The target is a bacterial phage gp6-like head-tail connector protein. The site is a mostly helical surface with an adjoining loop, where aromatic and aliphatic side chains lie among acidic ones.

Target sequence: MMYTIEQARNILRVDGSDNDEQITALVSAIPDYLTETTGYKAKDGVFSPVALTAGRFILWQWYYGENSDVDKVQRVIDCLLKALPAERAVNES

The binder is a nanobody, numbered sequentially along its chain, and it starts as: QLQLVESGGGLVQAGGSMRLSCAASRNIISYVMGWHRQAPGKQRELVAKIFIGSTEYADSVKGRFTISRDNTKNTVYLQMNSLKVEDTAVYYCAAYYPFGGSAYWGQGTQVTVSS

The two are predicted to dock like this:
């Protein structure tokens, strides 16, 4: 799993477990987002630092929606996504 | 600010097929995309919705309708097979964030199924 539920709550600045099921569902979708947008796949379940950083902003945007400063967050996500194909290509055997 | 434009509606015979398209003005991968329909004199109802890794269908359309998306074209589709007269409605495309926020709606496209 890309983040533990505790890590995901910390990313989102939420207290308690009331939304854990929904947060877990969002976290579980992030790898598919990365693959659909860039072709990125974690090697042996290990996510690169760039992928982990992108995932934090993706989770934030999905959880907060309109309250996430959508345009700014999307620009950050887009920049990080552009770096993933280059990182993947360097790591290819 | 997200704009949605539906297309593909029209007249079709019962038992036939039709594909609806919904073109979005921006990337849709982070939205839950949905098709809703409203028959005359009835309330608008969810038909299908899609998000990354998941789809959901109304019981009345399961096995007959398929929602899909093409993120490179910012487009979501509704493939409707084995159409029935009861499927006659205005079909609306909707987009909303997975956990919160307001929905964006298209203007709708008419689907009429004749016997």
């Amino acid at each position: 799993m890309m983040y533990t539920i505790e890590q995901a709550r910390n990313i989102l600045r939420v207290d308690g477990s009331d939304n854990d099921e929904q947060i877990t569902a969002l976290v579980s979708a992030i790898p598919d987002y990365l693959t659909e947008t860039t072709g990125y796949k974690a090697k042996d379940g290990v996510f690169s630092p760039v992928a982990l950083t992108a995932g934090r902003f993706i989770l934030w945007q999905w959880y907060y929606g309109e309250n996430s400063d959508v345009d700014k967050v999307q620009r950050v996500i887009d920049c990080l996504l552009k770096a993933l194909p280059a990182e993947r290509a360097v790591n290819e055997s | 600010q997200l704009q949605l434009v539906e297309s593909g509606g029209g007249l079709v015979q019962a038992g036939g097929s039709m594909r609806l398209s919904c073109a979005a003005s921006r990337n849709i991968i982070s939205y839950v995309m949905g098709w809703h329909r409203q028959a005359p004199g009835k309330q608008r109802e969810l038909v299908a919705k899609i998000f990354i890794g998941s789809t959901e269908y109304a019981d009345s359309v399961k096995g007959r309708f398929t929602i899909s998306r093409d993120n490179t074209k910012n487009t979501v589709y509704l493939q409707m097979n084995s159409l029935k007269v009861e499927d006659t409605a205005v079909y609306y495309c909707a987009a909303y964030y997975p956990f919160g926020g307001s929905a964006y709606w298209g203007q709708g496209t008419q689907v009429t199924v004749s016997s």

Every verdict on binding comes from a prediction, and the structures too are computed rather than measured.

At the start, the binder's CDR1 and CDR2 loops gather around target Y33 and W62, while CDR3 reaches from target N19 and Q22 to E66. Each variant is compared with the parent sequence, the best design so far.

Problem: Does F99M in CDR3 improve binding, or is it a liability?

Solution: It greatly improves predicted binding and enters the parent sequence. Phenylalanine lies against target N19, Q22 and Y63. Methionine keeps the last two and trades N19 for L26, which binder P98 stops touching. A flexible, nonpolar chain may fit here better than a rigid ring.

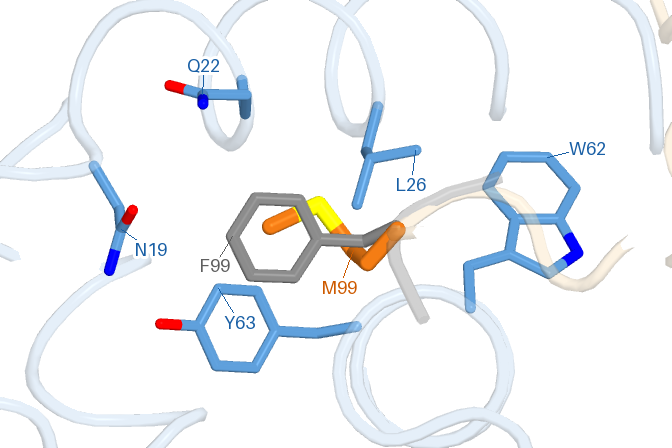
F99M among target N19, Q22, L26 and Y63, with the old side chain gray, the new one orange and target residues blue. Throughout, dashed lines are the polar contacts of just the one model drawn; the text goes by what most predictions agree on, which may be fewer bonds.

Problem: Is the effect of I52V in CDR2 on affinity enhancing, neutral or detrimental?

Solution: Enhancing, by prediction, and the mutation is kept. Both side chains touch target A29, D32, Y33 and W62, so the contacts do not explain the gain. Valine, one carbon smaller, may sit more comfortably in the same space.

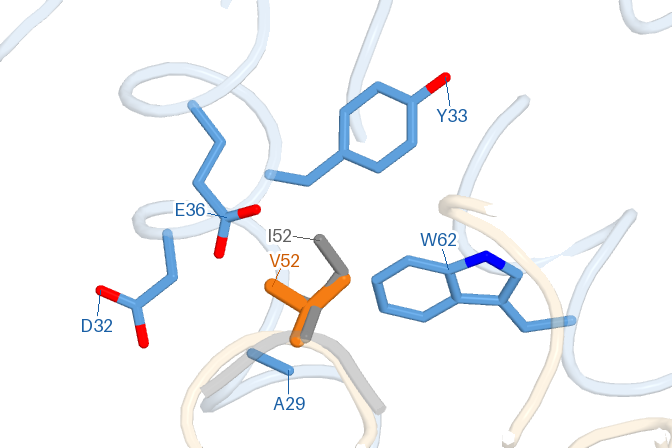
I52V beside target A29, D32, Y33 and W62.

Problem: Could you check whether G101K in CDR3 gives the target a stronger partner than the parent sequence?

Solution: No, a weaker one is predicted. Glycine grazes target E66, whereas lysine finds no lasting contact despite its opposite charge. Binder S102 loses a hydrogen bond to E66, and M99 leaves target L26. New contacts from binder Y97 to target V70 and binder P98 to target L26 suggest that the loop has shifted.

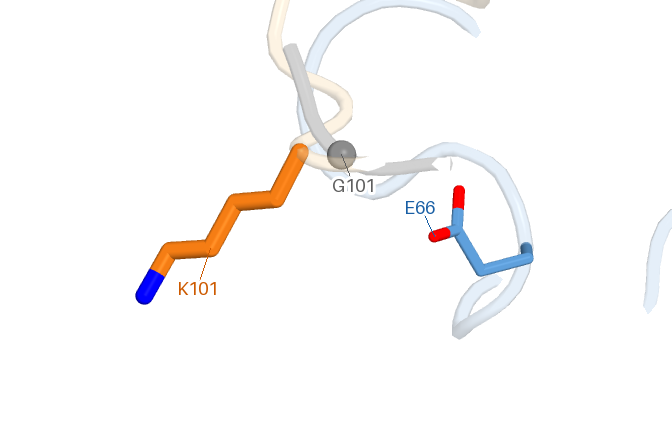
G101K near target E66.

Problem: What happens to binding when CDR3 carries M99R?

Solution: Predicted binding deteriorates. Arginine keeps methionine's contacts with target Q22, L26 and Y63, and adds hydrogen bonds to Q22 and the Y63 backbone. These may not repay the cost of drawing a charge out of water and placing it beside a leucine.

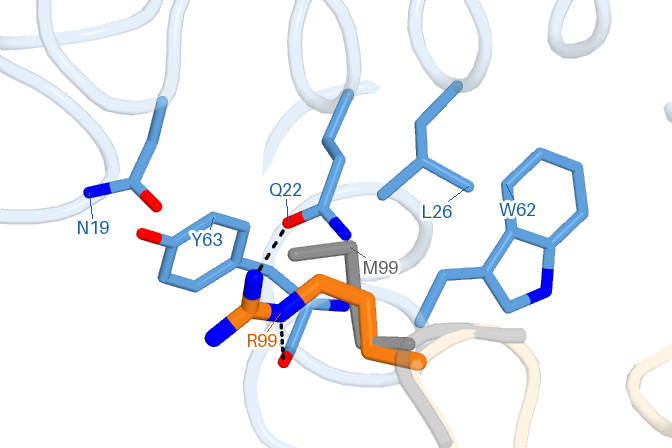
M99R among target Q22, L26 and Y63.

Problem: Suppose G53Y is introduced into CDR2. What happens to binding?

Solution: It is expected to weaken greatly. Glycine only brushes target D32 and E36; tyrosine rests on both and hydrogen-bonds to E36. Binder I29 also reaches E36, but V52 loses target Y33. The ring may gain its contacts by disturbing its neighbor's packing.

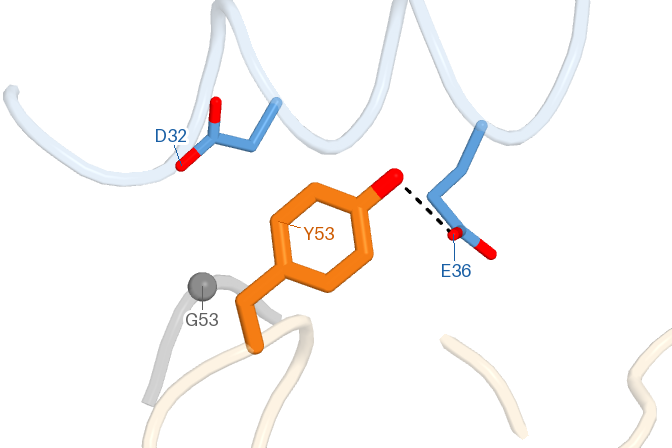
G53Y beside target D32 and E36.

Problem: Does Y97H in CDR3 help binding, or is it a liability?

Solution: It is a serious predicted liability. Tyrosine lies against the target loop at G65 and E66, which histidine hardly reaches, and binder S102 loses a hydrogen bond to E66. The larger ring may help seat CDR3 against that loop.

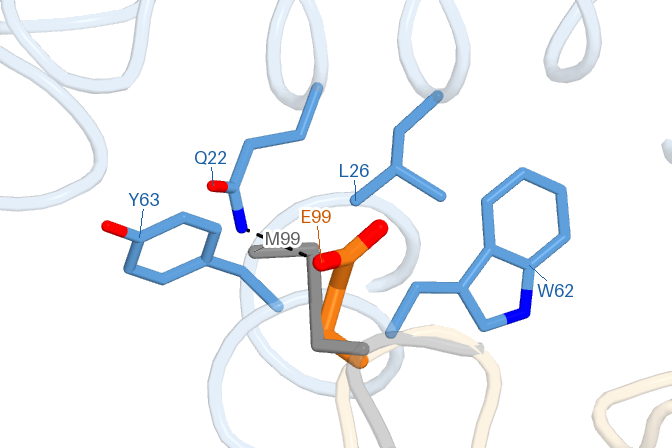
Y97H beside target G65 and E66.

Problem: How would you classify the effect of M99E on affinity: enhancing, neutral or detrimental?

Solution: Strongly detrimental in the model. Glutamate retains the contacts with target Q22, L26 and Y63 and hydrogen-bonds to Q22. As with arginine, partly burying a charge is probably costly, and a negative one may be especially unwelcome on this acidic target.

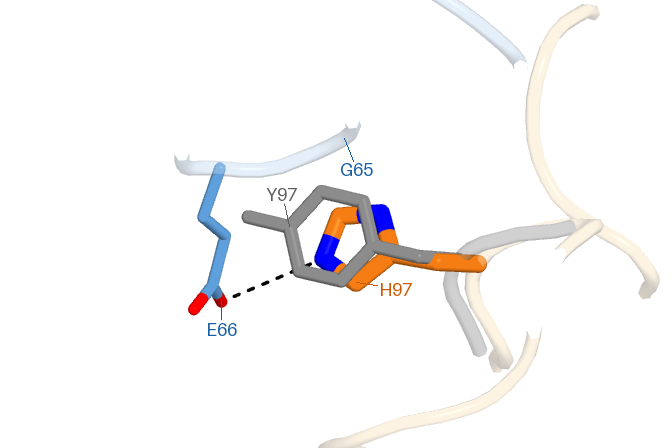
M99E among target Q22, L26 and Y63.

Problem: Can you tell whether S30F in CDR1 gives the target a stronger partner?

Solution: No, the computed partner is weaker. Serine hydrogen-bonds to target Q61 and W62. Phenylalanine cannot, and instead spreads over target Y33, Q61, W62, V70, Q74 and I77. Binder I29 gains a backbone hydrogen bond to W62, and F51 reaches target L26. The wider contact apparently fails to replace a small, well-placed hydroxyl.

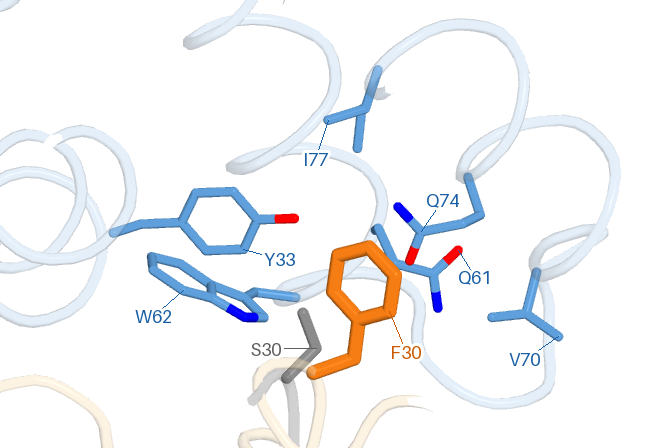
S30F among target Y33, Q61, W62, V70, Q74 and I77.

Problem: What becomes of binding when the binder carries Y97L?

Solution: Modelled binding deteriorates sharply. Leucine keeps tyrosine's contact with target G65 but not E66, and binder V52 loses target W62. Hydrophobic character alone seems a poor substitute for a long, flat side chain.

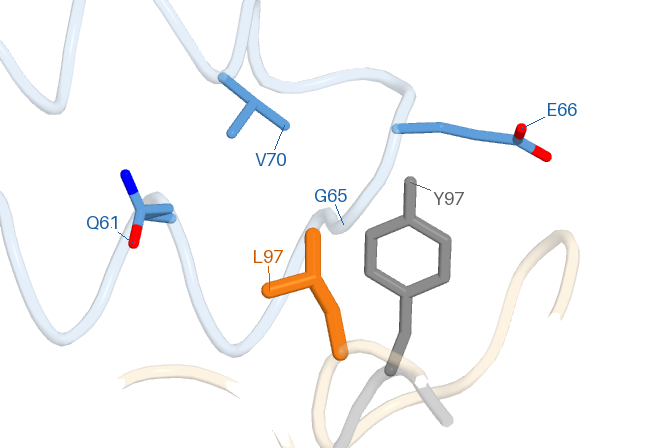
Y97L near target Q61, G65, E66 and V70.

Problem: Suppose CDR3 receives P98W. How does binding respond?

Solution: It is predicted to weaken greatly. Proline rests against target W62, but the variant yields no reliable bound structure, so its contacts are unknown. Added bulk or the loss of proline's backbone restraint could be responsible.

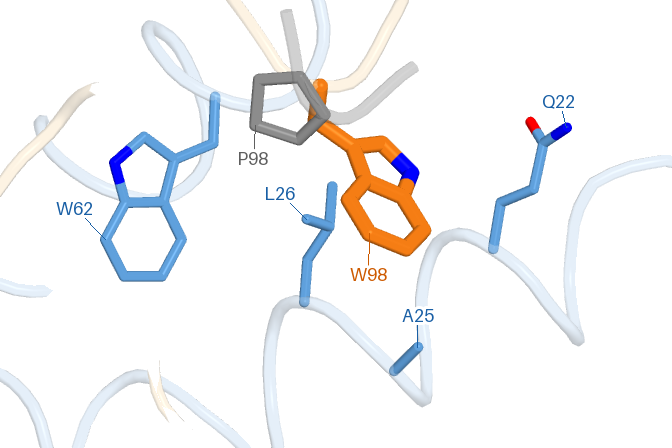
P98W with target Q22, A25, L26 and W62.

Problem: Does M99T improve binding, or is it a liability?

Solution: It is a large liability in the prediction. Threonine still touches target Q22 and Y63 and adds a hydrogen bond to the Y63 backbone, but it loses L26. It is probably too short and polar to do methionine's job.

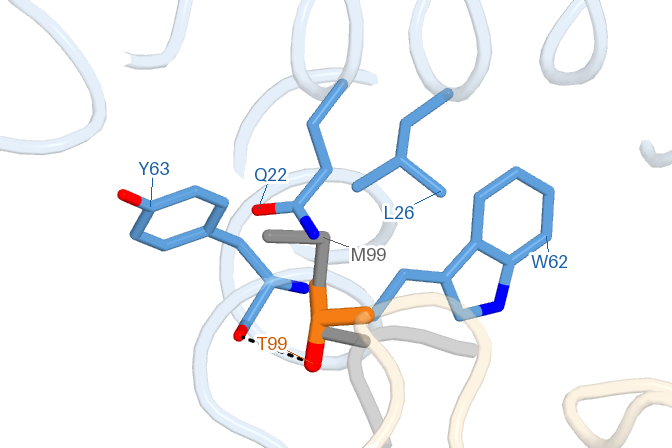
M99T among target Q22, L26 and Y63.

Problem: Is Y97Q enhancing, neutral or detrimental for affinity?

Solution: Detrimental to predicted affinity. Glutamine only skims target G65 and E66, where tyrosine packs, and binder S102 again loses a hydrogen bond to E66. All three replacements loosen contact with this loop, although the contacts do not show why glutamine costs less than histidine or leucine.

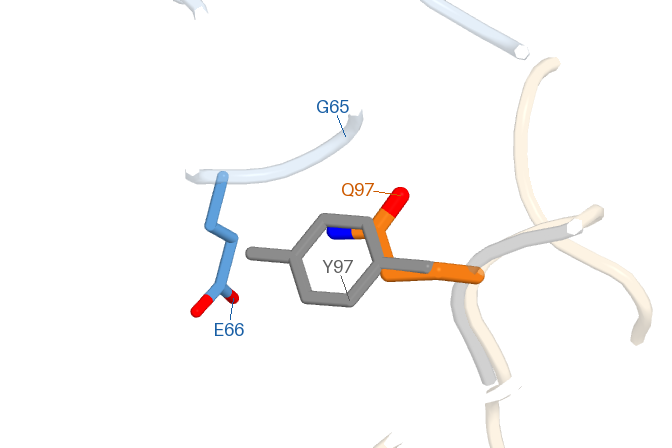
Y97Q beside target G65 and E66.

Problem: Could you check whether F51Y in CDR2 makes a stronger partner than the parent sequence?

Solution: No, a far weaker one is expected. Phenylalanine lies against target W62, while the tyrosine variant cannot be placed on the target with confidence. The extra hydroxyl may be hard to accommodate in a nonpolar spot, but that remains a guess.

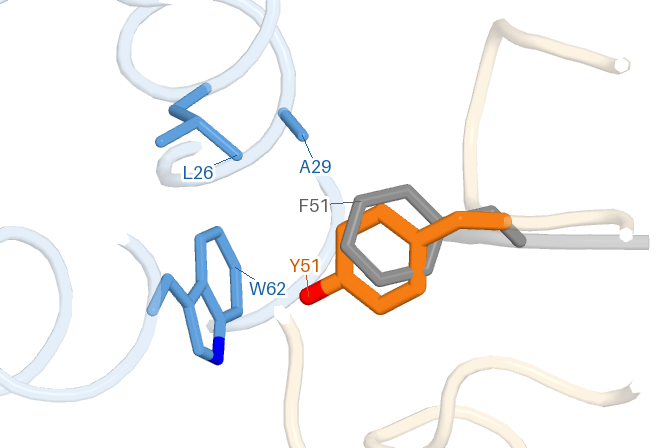
F51Y with target L26, A29 and W62.

Problem: What happens to binding when CDR2 carries V52T?

Solution: Computed binding falls steeply. Threonine keeps valine's contacts with target Y33 and W62 but loses A29 and D32, while binder I29 picks up target T37. Valine and threonine have similar shapes, so replacing a methyl with a polar hydroxyl is the likely cause.

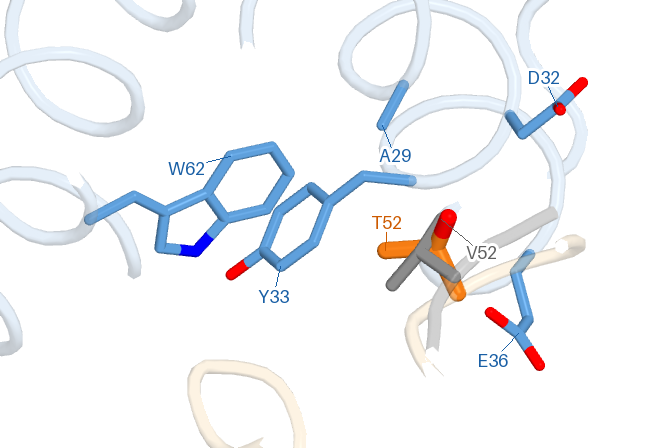
V52T beside target A29, D32, Y33 and W62.

Problem: Suppose P98M is introduced. What happens to binding?

Solution: It weakens greatly in the model. Methionine touches target L26 in place of proline's partner, W62. Together with the tryptophan result, this suggests that proline's compact ring matters, for packing, loop shape or both.

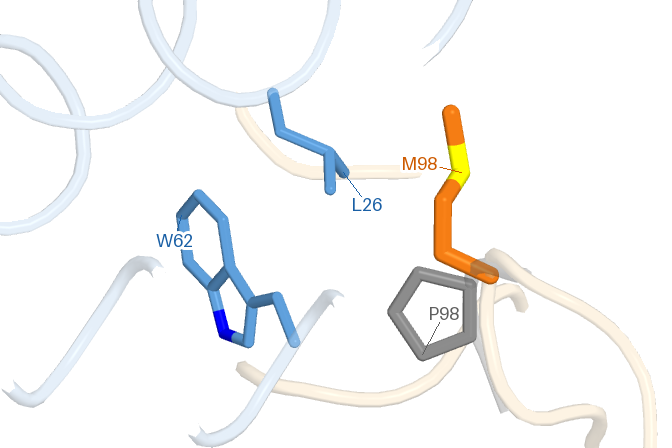
P98M near target L26 and W62.

Problem: Does I29L in CDR1 help binding, or is it a liability?

Solution: It improves predicted binding and joins the parent sequence. Leucine keeps the contact with target Y33 and gains a backbone hydrogen bond to target W62. Binder S30 trades its hydrogen bond to W62 for one to target Q74 and settles against target Q61, while binder N27 also meets Q74. Moving the side-chain branch away from the backbone may let CDR1 seat better.

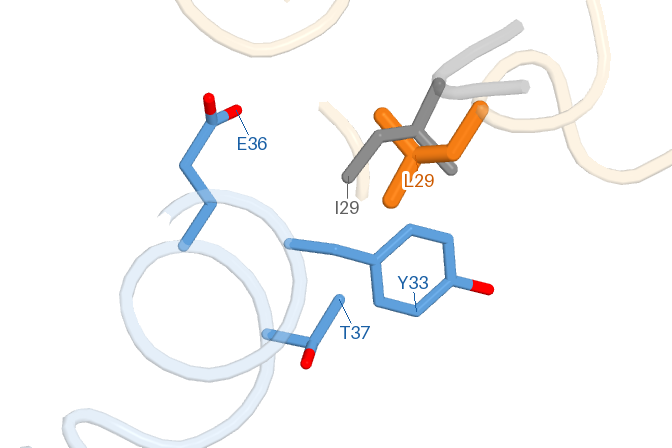
I29L beside target Y33, E36 and T37.

Problem: How would you classify V52M: enhancing, neutral or detrimental?

Solution: Detrimental to modelled affinity. Methionine touches target A29, D32, Y33 and W62 just as valine does, but CDR1 rearranges. Binder L29 gains target E36 and loses its backbone bond to W62. Binder S30 returns to bonding and packing with W62 and stops packing against target Q61, while N27 leaves target Q74. The longer chain may crowd the neighboring loop.

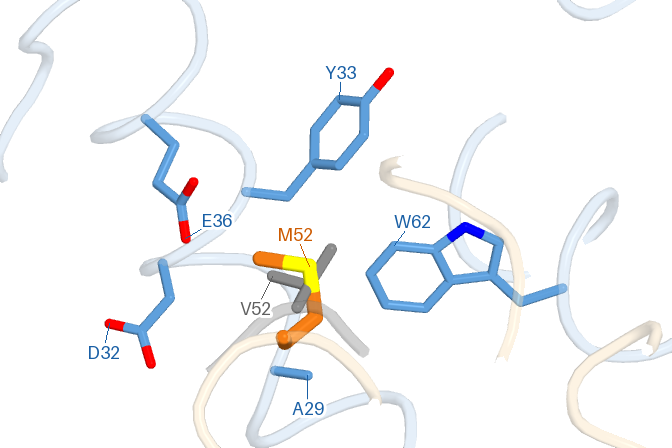
V52M beside target A29, D32, Y33 and W62.

The best design carries I29L, I52V and F99M. It has a confidently modelled interface and is predicted to bind far better than the starting nanobody.

Final sequence: QLQLVESGGGLVQAGGSMRLSCAASRNILSYVMGWHRQAPGKQRELVAKIFVGSTEYADSVKGRFTISRDNTKNTVYLQMNSLKVEDTAVYYCAAYYPMGGSAYWGQGTQVTVSS

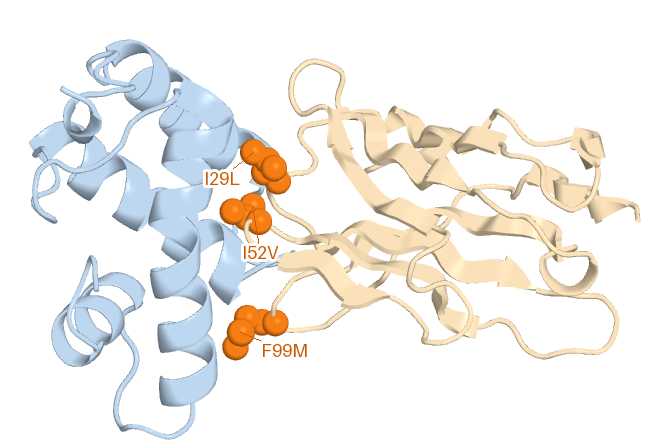
The final complex, with the target pale blue, the binder pale orange and the side chains changed by I29L, I52V and F99M as orange spheres.

The predictions favor closely fitted nonpolar side chains around target L26, Y33 and W62. On the binder, that means leucine at 29, phenylalanine at 51, valine at 52, proline at 98 and methionine at 99. They also favor tyrosine at 97 against the target's G65 and E66, a small hydrogen-bonding serine at 30, and glycine over the large residues tried at 53 and 101.

Polar contacts surround this center. Binder R26 and R69 form salt bridges with target D71 and E36, respectively, and binder N71 and S102 hydrogen-bond to target E36 and E66, though no variant tests these four positions.

The predictions argue against charge or a short polar side chain at binder position 99, added hydroxyls at 51 and 52, extra length at 52, and replacing Y97 or P98. Additional hydrogen bonds or broader contact are no assurance of better predicted binding, especially when they bury a charge or displace a neighbor.